Fitting a small helical binder to an arginine-rich surface

The surface this binder covers is crowded with positive charge. Arginines line a helical stretch near the target's C-terminus, more basic side chains rise from nearby strands, and loops add aromatic rings and a methionine. The target is a putative ATP-dependent zinc protease domain-containing protein from Actinomycetes, and the binder is an 81-residue minibinder.

Target sequence: MPTPHSSSPSAVAGWREWVRLPGLGVGPVKAKLDTGARTSALHAFDLEEFERDGAPWVRFSVHPWQRSAEDAVLVESPVHDRRTVRSSTGHAQERIVVLTEIELLGQTVSTEVTLTRRDEMGFRMLVGREALRQGFLVDSGRSYLGGRPPRKVRRKNRGRAEAAVDGPA

Starting binder: GQAEEDALEKRYAAEGKELVRRLIRGEDVADDFLALFERIAAEDEDVAWDVFMYLPHQYIDDERLAYELARIFREFLRRQQ

Structure prediction before any mutation:
């Protein structure tokens, strides 16, 4: 008899997907699936730490759209950890870590998410391998295997400055 | 739908990659990129965004190339205003 297989079928994700963060009441947001990163990262604004019942908490805003502050969501979450992270320039920065759920390809996984103040050009979020190893393979040649949100949502994500047509202001 | 968007994205992504190869070889491709992006956007703005916005991310390990691609994209955005 062959040894039992331990593997389960993994869902195949594209290298970029629209995800939701149900524990934070956020979504959909555009994410890059980044196997080069251990821990997921979420762009957060106006981080403020506070204490609740003797425990550390963090308050922050999530802007779901890359080029607009519309529909910002205020989040309060326990601080799970603090972690030193190196930037692409080698500078070490402390980042707050929260535990939350990520909904990807219709599946929900709980994972650590670092809060970053830096924009990830074109992506609100990076999904790291700690989340991905919970049941996902990444196809670097495909996108949006979980589908695309309605065009109205994608238009909000692209944002536009109020149109001033070329001409006198 | 989805299948049309996927097919369009693949076609125009191939054109974008060819322009990146020319840029790597030292050619001035900014106007060619802008023309490509305008052509895609006239057909489907969401596809244009998906093709052009993420090219710098494909080359993030080459900071000069990523910077040049981002600069061209900023110029496109400026023209859309």
């Amino acid at each position: 008899m062959p040894t039992p297989h331990s593997s389960s079928p993994s869902a195949v994700a594209g290298w970029r997907e629209w995800v939701r963060l149900p524990g934070l009441g956020v979504g959909p947001v555009k994410a890059k699936l980044d196997t080069g990163a251990r821990t997921s990262a979420l762009h957060a604004f106006d981080l403020e730490e506070f204490e609740r019942d003797g425990a550390p908490w963090v308050r922050f805003s999530v802007h779901p759209w890359q080029r607009s502050a519309e529909d910002a969501v205020l989040v309060e979450s326990p601080v799970h950890d603090r972690r030193t992270v190196r930037s692409s320039t080698g500078h070490a920065q402390e980042r707050i870590v929260v535990l939350t759920e990520i909904e990807l390809l219709g599946q929900t996984v709980s994972t650590e998410v670092t809060l970053t103040r830096r924009d990830e050009m074109g992506f609100r979020m990076l999904v790291g391998r700690e989340a991905l190893r919970q049941g996902f393979l990444v196809d670097s040649g495909r996108s949006y295997l979980g589908g695309r949100p309605p065009r109205k949502v994608r238009r909000k994500n692209r944002g536009r400055a109020e149109a001033a047509v070329d001409g006198p202001a | 739908g989805q299948a049309e968007e996927d097919a369009l994205e693949k076609r125009y992504a191939a054109e974008g990659k060819e322009l990146v190869r020319r840029l790597i070889r030292g050619e001035d491709v900014a106007d060619d990129f802008l023309a490509l992006f305008e052509r895609i956007a006239a057909e489907d703005e969401d596809v244009a965004w998906d093709v052009f916005m993420y090219l710098p991310h494909q080359y993030i390990d080459d900071e000069r190339l990523a910077y040049e691609l981002a600069r061209i994209f900023r110029e496109f955005l400026r023209r859309q205003q």

All the structures and binding outcomes here come from computation, and none has been measured. Each mutant carries one or two swaps in the binder and is compared with the working design, the best one so far. At the start, the binder meets the target mainly through its first and third helices.

What happens with E45→D? Binder E45, on helix 3, forms salt bridges with target R158 and R160.

Prediction: The swap is expected to reduce affinity sharply, and the mutant has no reliable binding pose. Aspartate keeps the charge but is one carbon shorter, so reach may matter here.

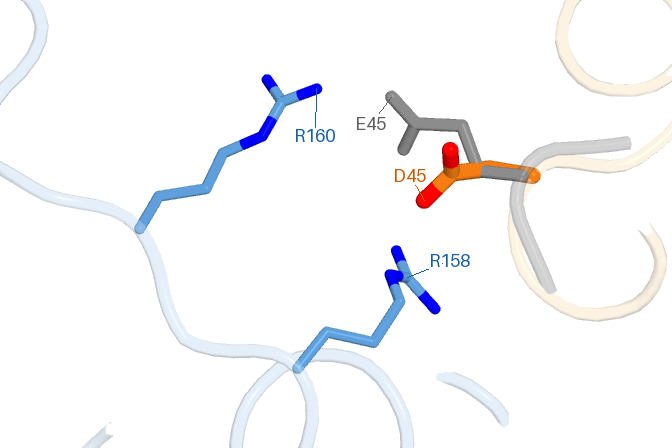
E45→D beside target R158 and R160, with the old side chain in gray, the new one in orange and target residues in blue. Here and below, any dashes link polar atoms that lie close in one sampled model; only those that persist from model to model count as bonds in the text.

How does P56→K fare? This helix 3 proline rests against target M121.

Prediction: It is expected to hurt, and the model cannot place the binder with confidence. Lysine probably suits neither the nonpolar methionine nor the positive surface around it.

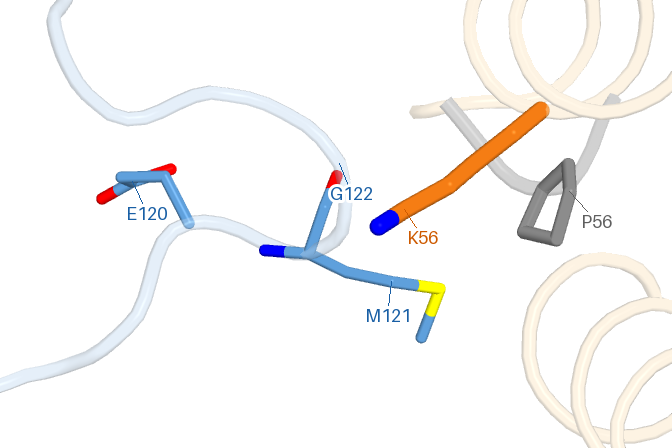
P56→K with target E120, M121 and G122.

What about D6→Y together with D50→E? Binder D6, on helix 1, pairs with target R148. D50, on helix 3, lies against target Y144 and hydrogen bonds to it, and also makes a backbone hydrogen bond to R16.

Prediction: The pair is expected to hurt badly, leaving no dependable pose. One swap removes a charge and the other lengthens a side chain, and either could be responsible.

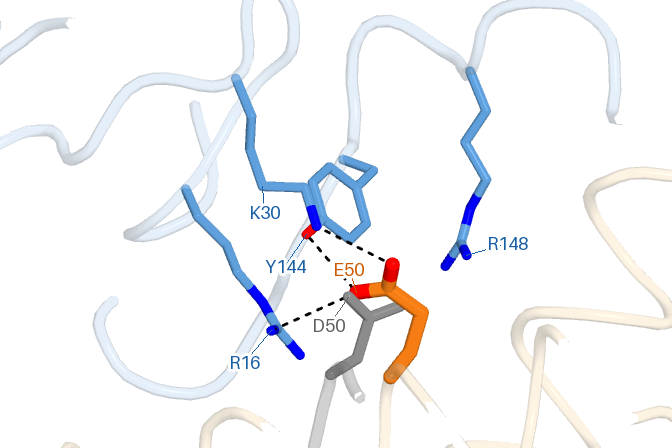
D50→E among target R16, K30, Y144 and R148.

What does H57→R do? This helix 3 histidine sits against target M121 and F123 and hydrogen bonds to the M121 backbone.

Prediction: A large drop in affinity is expected, with the pose uncertain. A compact polar ring may fit this spot better than a long, positive side chain.

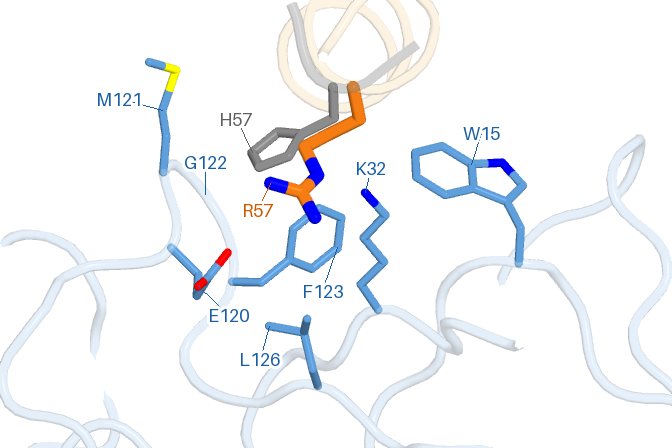
H57→R near target W15, K32, M121 and F123.

And Y54→W? Binder Y54, also on helix 3, leans on target W15.

Prediction: This is expected to reduce affinity. The tryptophan touches target W15 and R16, while binder Q2 loses its hydrogen bond to target R148. The larger ring may nudge the binder out of position.

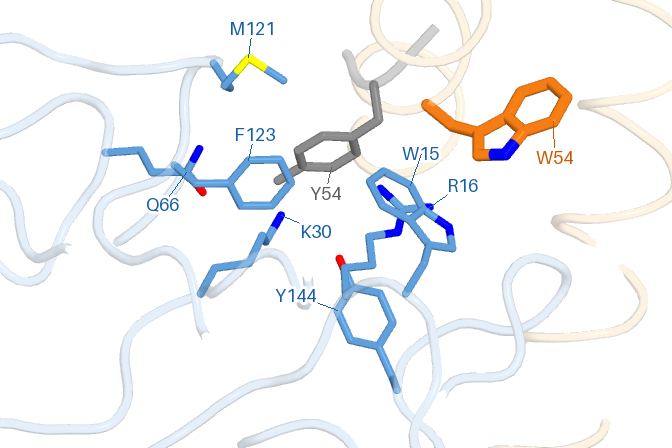
Y54→W with target W15, R16 and their neighbors.

What comes of combining D6→T and D46→N? Binder D6 pairs with target R148, while D46, on helix 3, nestles against target R151 and R154 and forms salt bridges with them and with R158.

Prediction: The mutant is expected to hurt severely, and no trustworthy pose emerges. Both swaps remove negative charge facing arginines, a plausible cause, though their shares cannot be separated here.

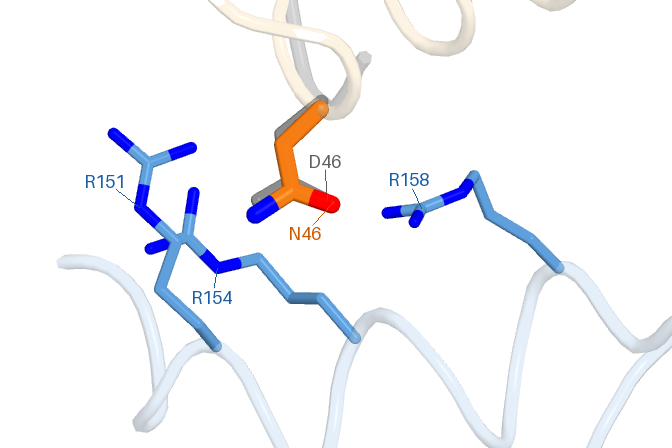
D46→N beside target R151, R154 and R158.

How about Q81→I? The binder's last residue touches target A161.

Prediction: It is expected to reduce affinity, and the binder's placement becomes doubtful. Such a modest starting contact does not explain the result.

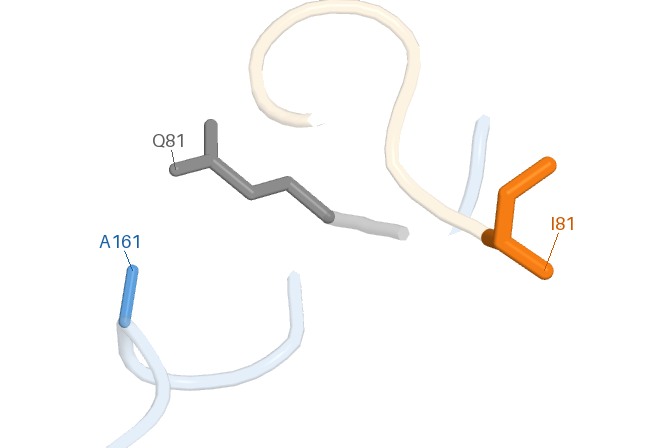
Q81→I next to target A161.

What follows from H57→F? The binder's histidine contacts target M121 and F123 and hydrogen bonds to the M121 backbone.

Prediction: Phenylalanine is expected to hurt, though less than arginine, and the pose is again unreliable. It keeps a ring but cannot hydrogen bond, which suggests that this position needs both shape and polarity.

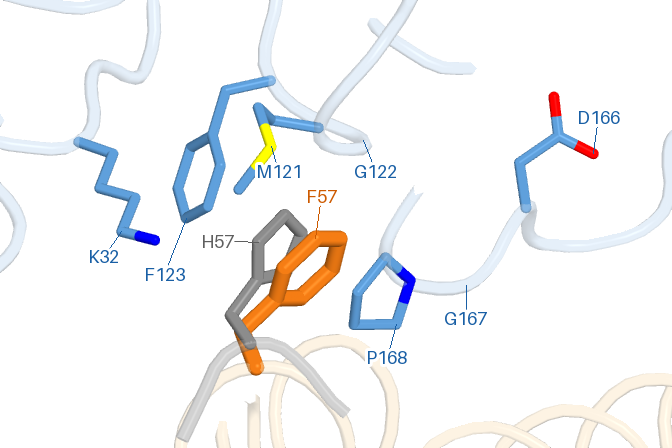
H57→F with target K32, M121, G122 and F123.

Where does Q81→V lead? The binder's terminal glutamine, as before, rests on target A161.

Prediction: Affinity is expected to stay about the same, so the working design keeps glutamine. Valine makes no lasting target contact, and binder Q2 loses its hydrogen bond to target R148. The contacts do not reveal why valine is tolerated when isoleucine is not.

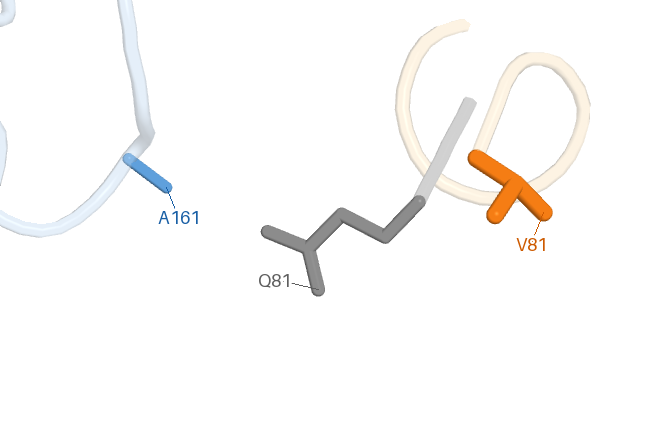
Q81→V next to target A161.

What does D6→A do? Binder D6 forms the helix 1 salt bridge to target R148.

Prediction: It is expected to reduce affinity greatly, with no convincing pose. This single swap isolates position 6, and since tyrosine, threonine and alanine all lack the charge, the salt bridge looks like an anchor.

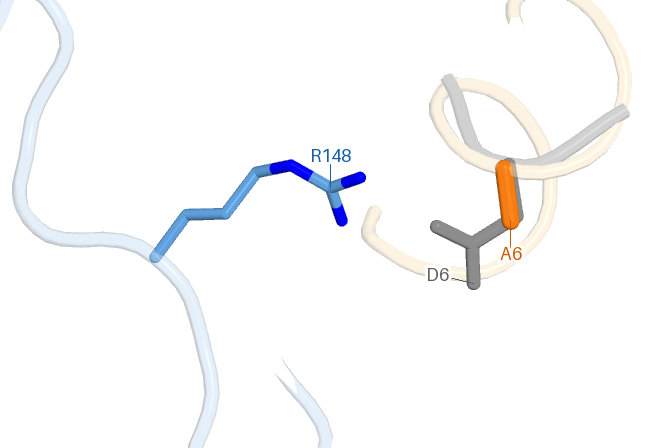
D6→A facing target R148.

What happens when F33→L joins A70→D? Binder F33, on helix 2, has no lasting target contact, and A70, on helix 4, only grazes target M121.

Prediction: The pair is expected to enhance affinity, and both swaps enter the working design. L33 stays clear of the target and D70 still only brushes M121, but binder Q58 now touches target W15 and hydrogen bonds to the S140 backbone. The effect may be indirect, and neither swap can be credited alone.

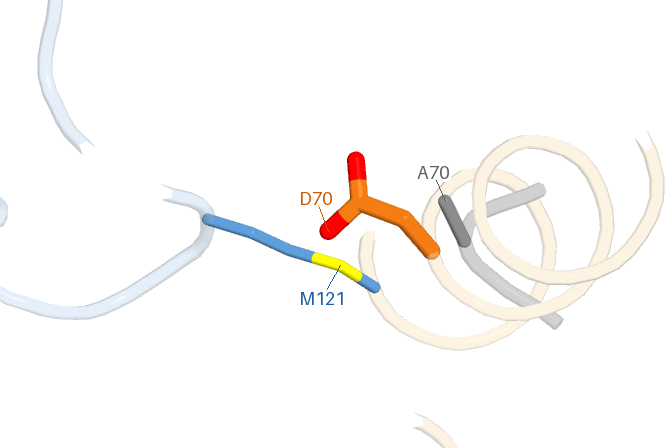
A70→D near target M121.

How does M53→E fare? In the working design, this helix 3 methionine lies against target G122.

Prediction: It is expected to help, and is carried forward. E53 forms salt bridges with target R16 and K30, hydrogen bonds to Q66 and touches F123. Binder W49 gains a hydrogen bond to target Q66, and binder D50 now lies against R16 and pairs with K30, although binder Q58 leaves W15. Glutamate probably satisfies nearby positive charges that methionine could not.

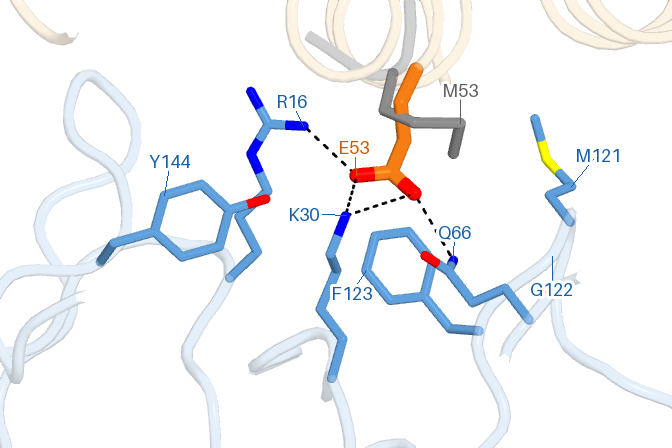
M53→E among target R16, K30, Q66 and F123.

What about D46→N by itself? Binder D46 has salt bridges to target R151, R154 and R158.

Prediction: This is expected to hurt. Asparagine still touches R154 and hydrogen bonds to R158, but the salt bridges vanish, as does the one from binder E5 to target R148. The shape barely changes, so charge is the likely difference.

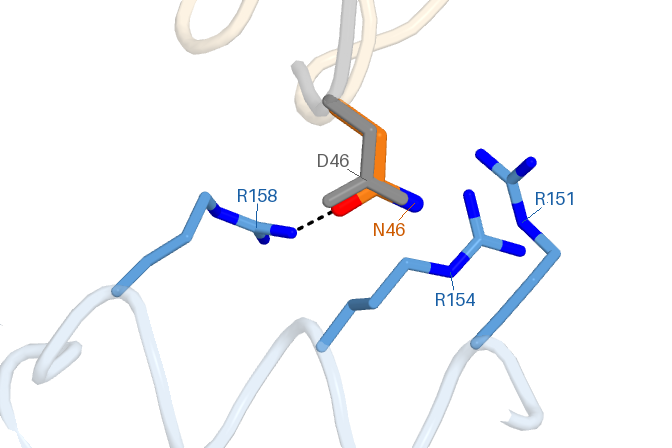
D46→N with target R151, R154 and R158.

And Q80→N? Binder Q80, at the end of helix 4, just skims target R160.

Prediction: Little change in affinity is expected, and the swap is not kept. Asparagine makes no persistent contact, suggesting that the original one contributes little.

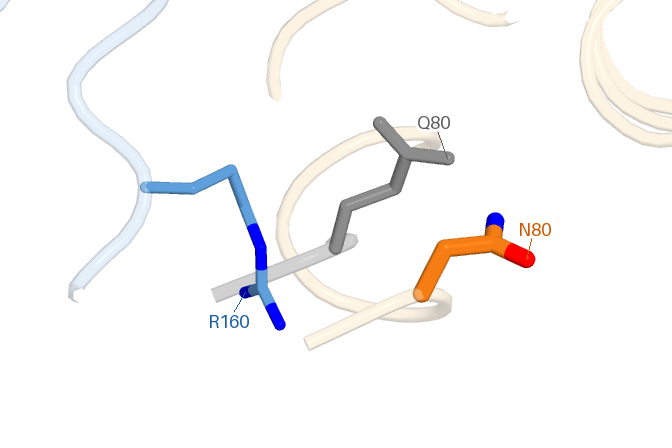
Q80→N near target R160.

What results from E53→W with H57→F? Binder E53 pairs with target R16 and K30 and contacts Q66 and F123. Binder H57 now sits among target W15, K32, M121 and F123, hydrogen bonding to K32.

Prediction: Together they are expected to reduce affinity steeply. The pose shifts, with W53 against target Q66 and G122, and F57 against only M121. Nonpolar bulk apparently cannot replace the lost salt bridges and hydrogen bonds, though the cost of W53 alone is unknown.

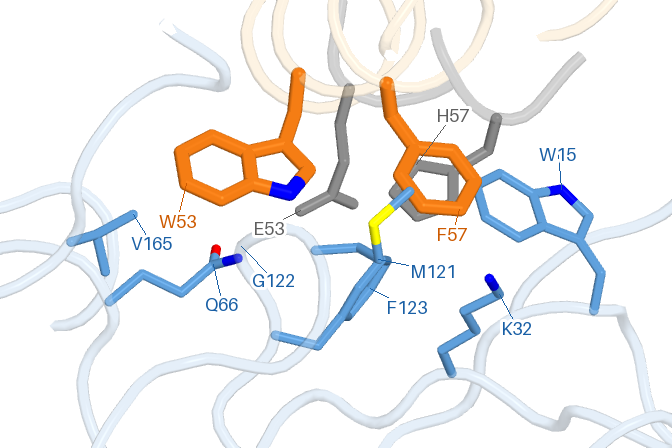
E53→W and H57→F with target W15, K32, Q66, M121, G122 and F123.

What does D70→Y do? At this stage binder D70, on helix 4, has no stable contact with the target.

Prediction: The swap is expected to enhance affinity, and joins the working design. The pose shifts, Y70 lies against target G167 and P168, and binder F52 meets target V165. Binder R74 no longer sits close to the like-charged target R67, though the W49 hydrogen bond to target Q66 and the D50 packing against target R16 are lost. The ring probably gives the target's C-terminal tail a surface to rest on.

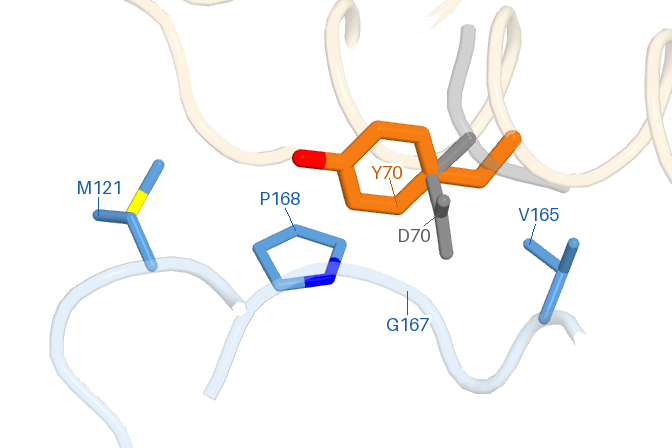
D70→Y with target M121, V165, G167 and P168.

How does D44→S combine with Y70→K? Binder D44, in the loop before helix 3, pairs with target R151, and Y70 touches target G167 and P168.

Prediction: The combination is expected to hurt. Neither new residue holds a target contact, and binder Q2, D46 and F52 lose links to target R148, R151 and V165 respectively. New contacts from binder D50 to target R16 and binder H57 to the target S140 backbone seem not to compensate. Either swap could account for the decline.

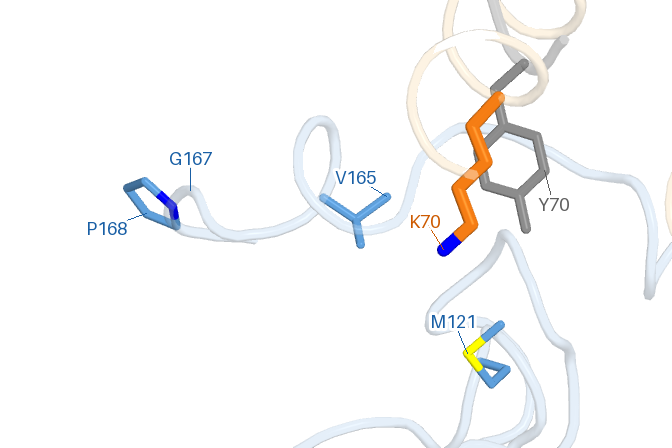
Y70→K with target M121, V165, G167 and P168.

What happens with Q58→F? This helix 3 glutamine hydrogen bonds to the backbone of target S140.

Prediction: It is expected to hurt heavily. F58 lies against target W15 and S140 but cannot make that bond. Binder E53 also loses target Q66 and F123, and binder Q2 loses R148, so the ring may disturb the wider fit.

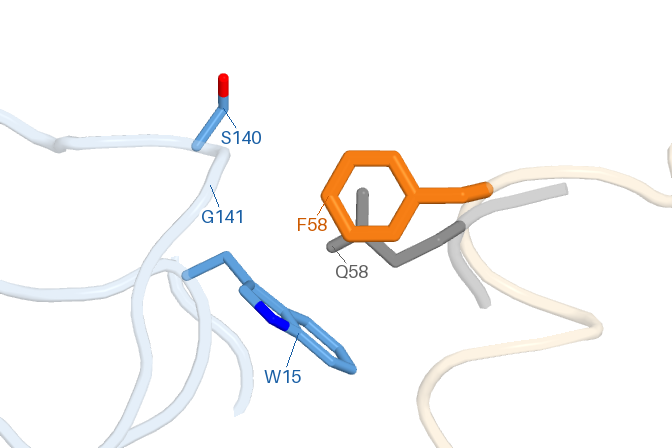
Q58→F beside target W15, S140 and G141.

The best design overall carries F33→L, M53→E and A70→Y, the last reached by way of aspartate. It has a confidently modelled interface and is expected to bind far better than the start.

Final binder: GQAEEDALEKRYAAEGKELVRRLIRGEDVADDLLALFERIAAEDEDVAWDVFEYLPHQYIDDERLAYELYRIFREFLRRQQ

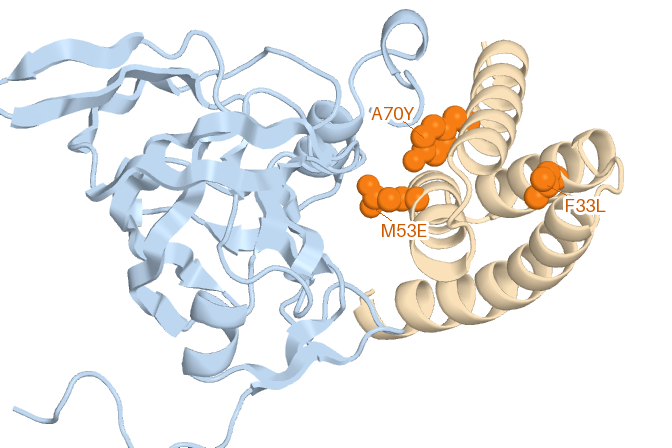
The final complex, with the target in pale blue, the binder in pale orange and side chains that differ from the start as orange spheres.

For this target, the predictions favor acidic side chains facing the basic ones. Binder D6 pairs with target R148, E45 reaches R158, D46 sits among R151, R154 and R158, and E53 engages R16 and K30. Binder E5, E9, D44 and D50 extend this network, though none is tested alone. Binder H57 and Q58 appear to need polar side chains that hydrogen bond, while proline at 56 and tyrosine at 54 are preferred over the alternatives tried. Binder Y70, with W49, F52, Y67 and F73, supplies an aromatic surface for the target's tail, from A164 to P168.

The predictions argue against neutralizing D6 or D46, shortening E45, placing positive charge at 56 or 57, enlarging Y54, or trading the hydrogen bonds at 57 and 58 for nonpolar rings.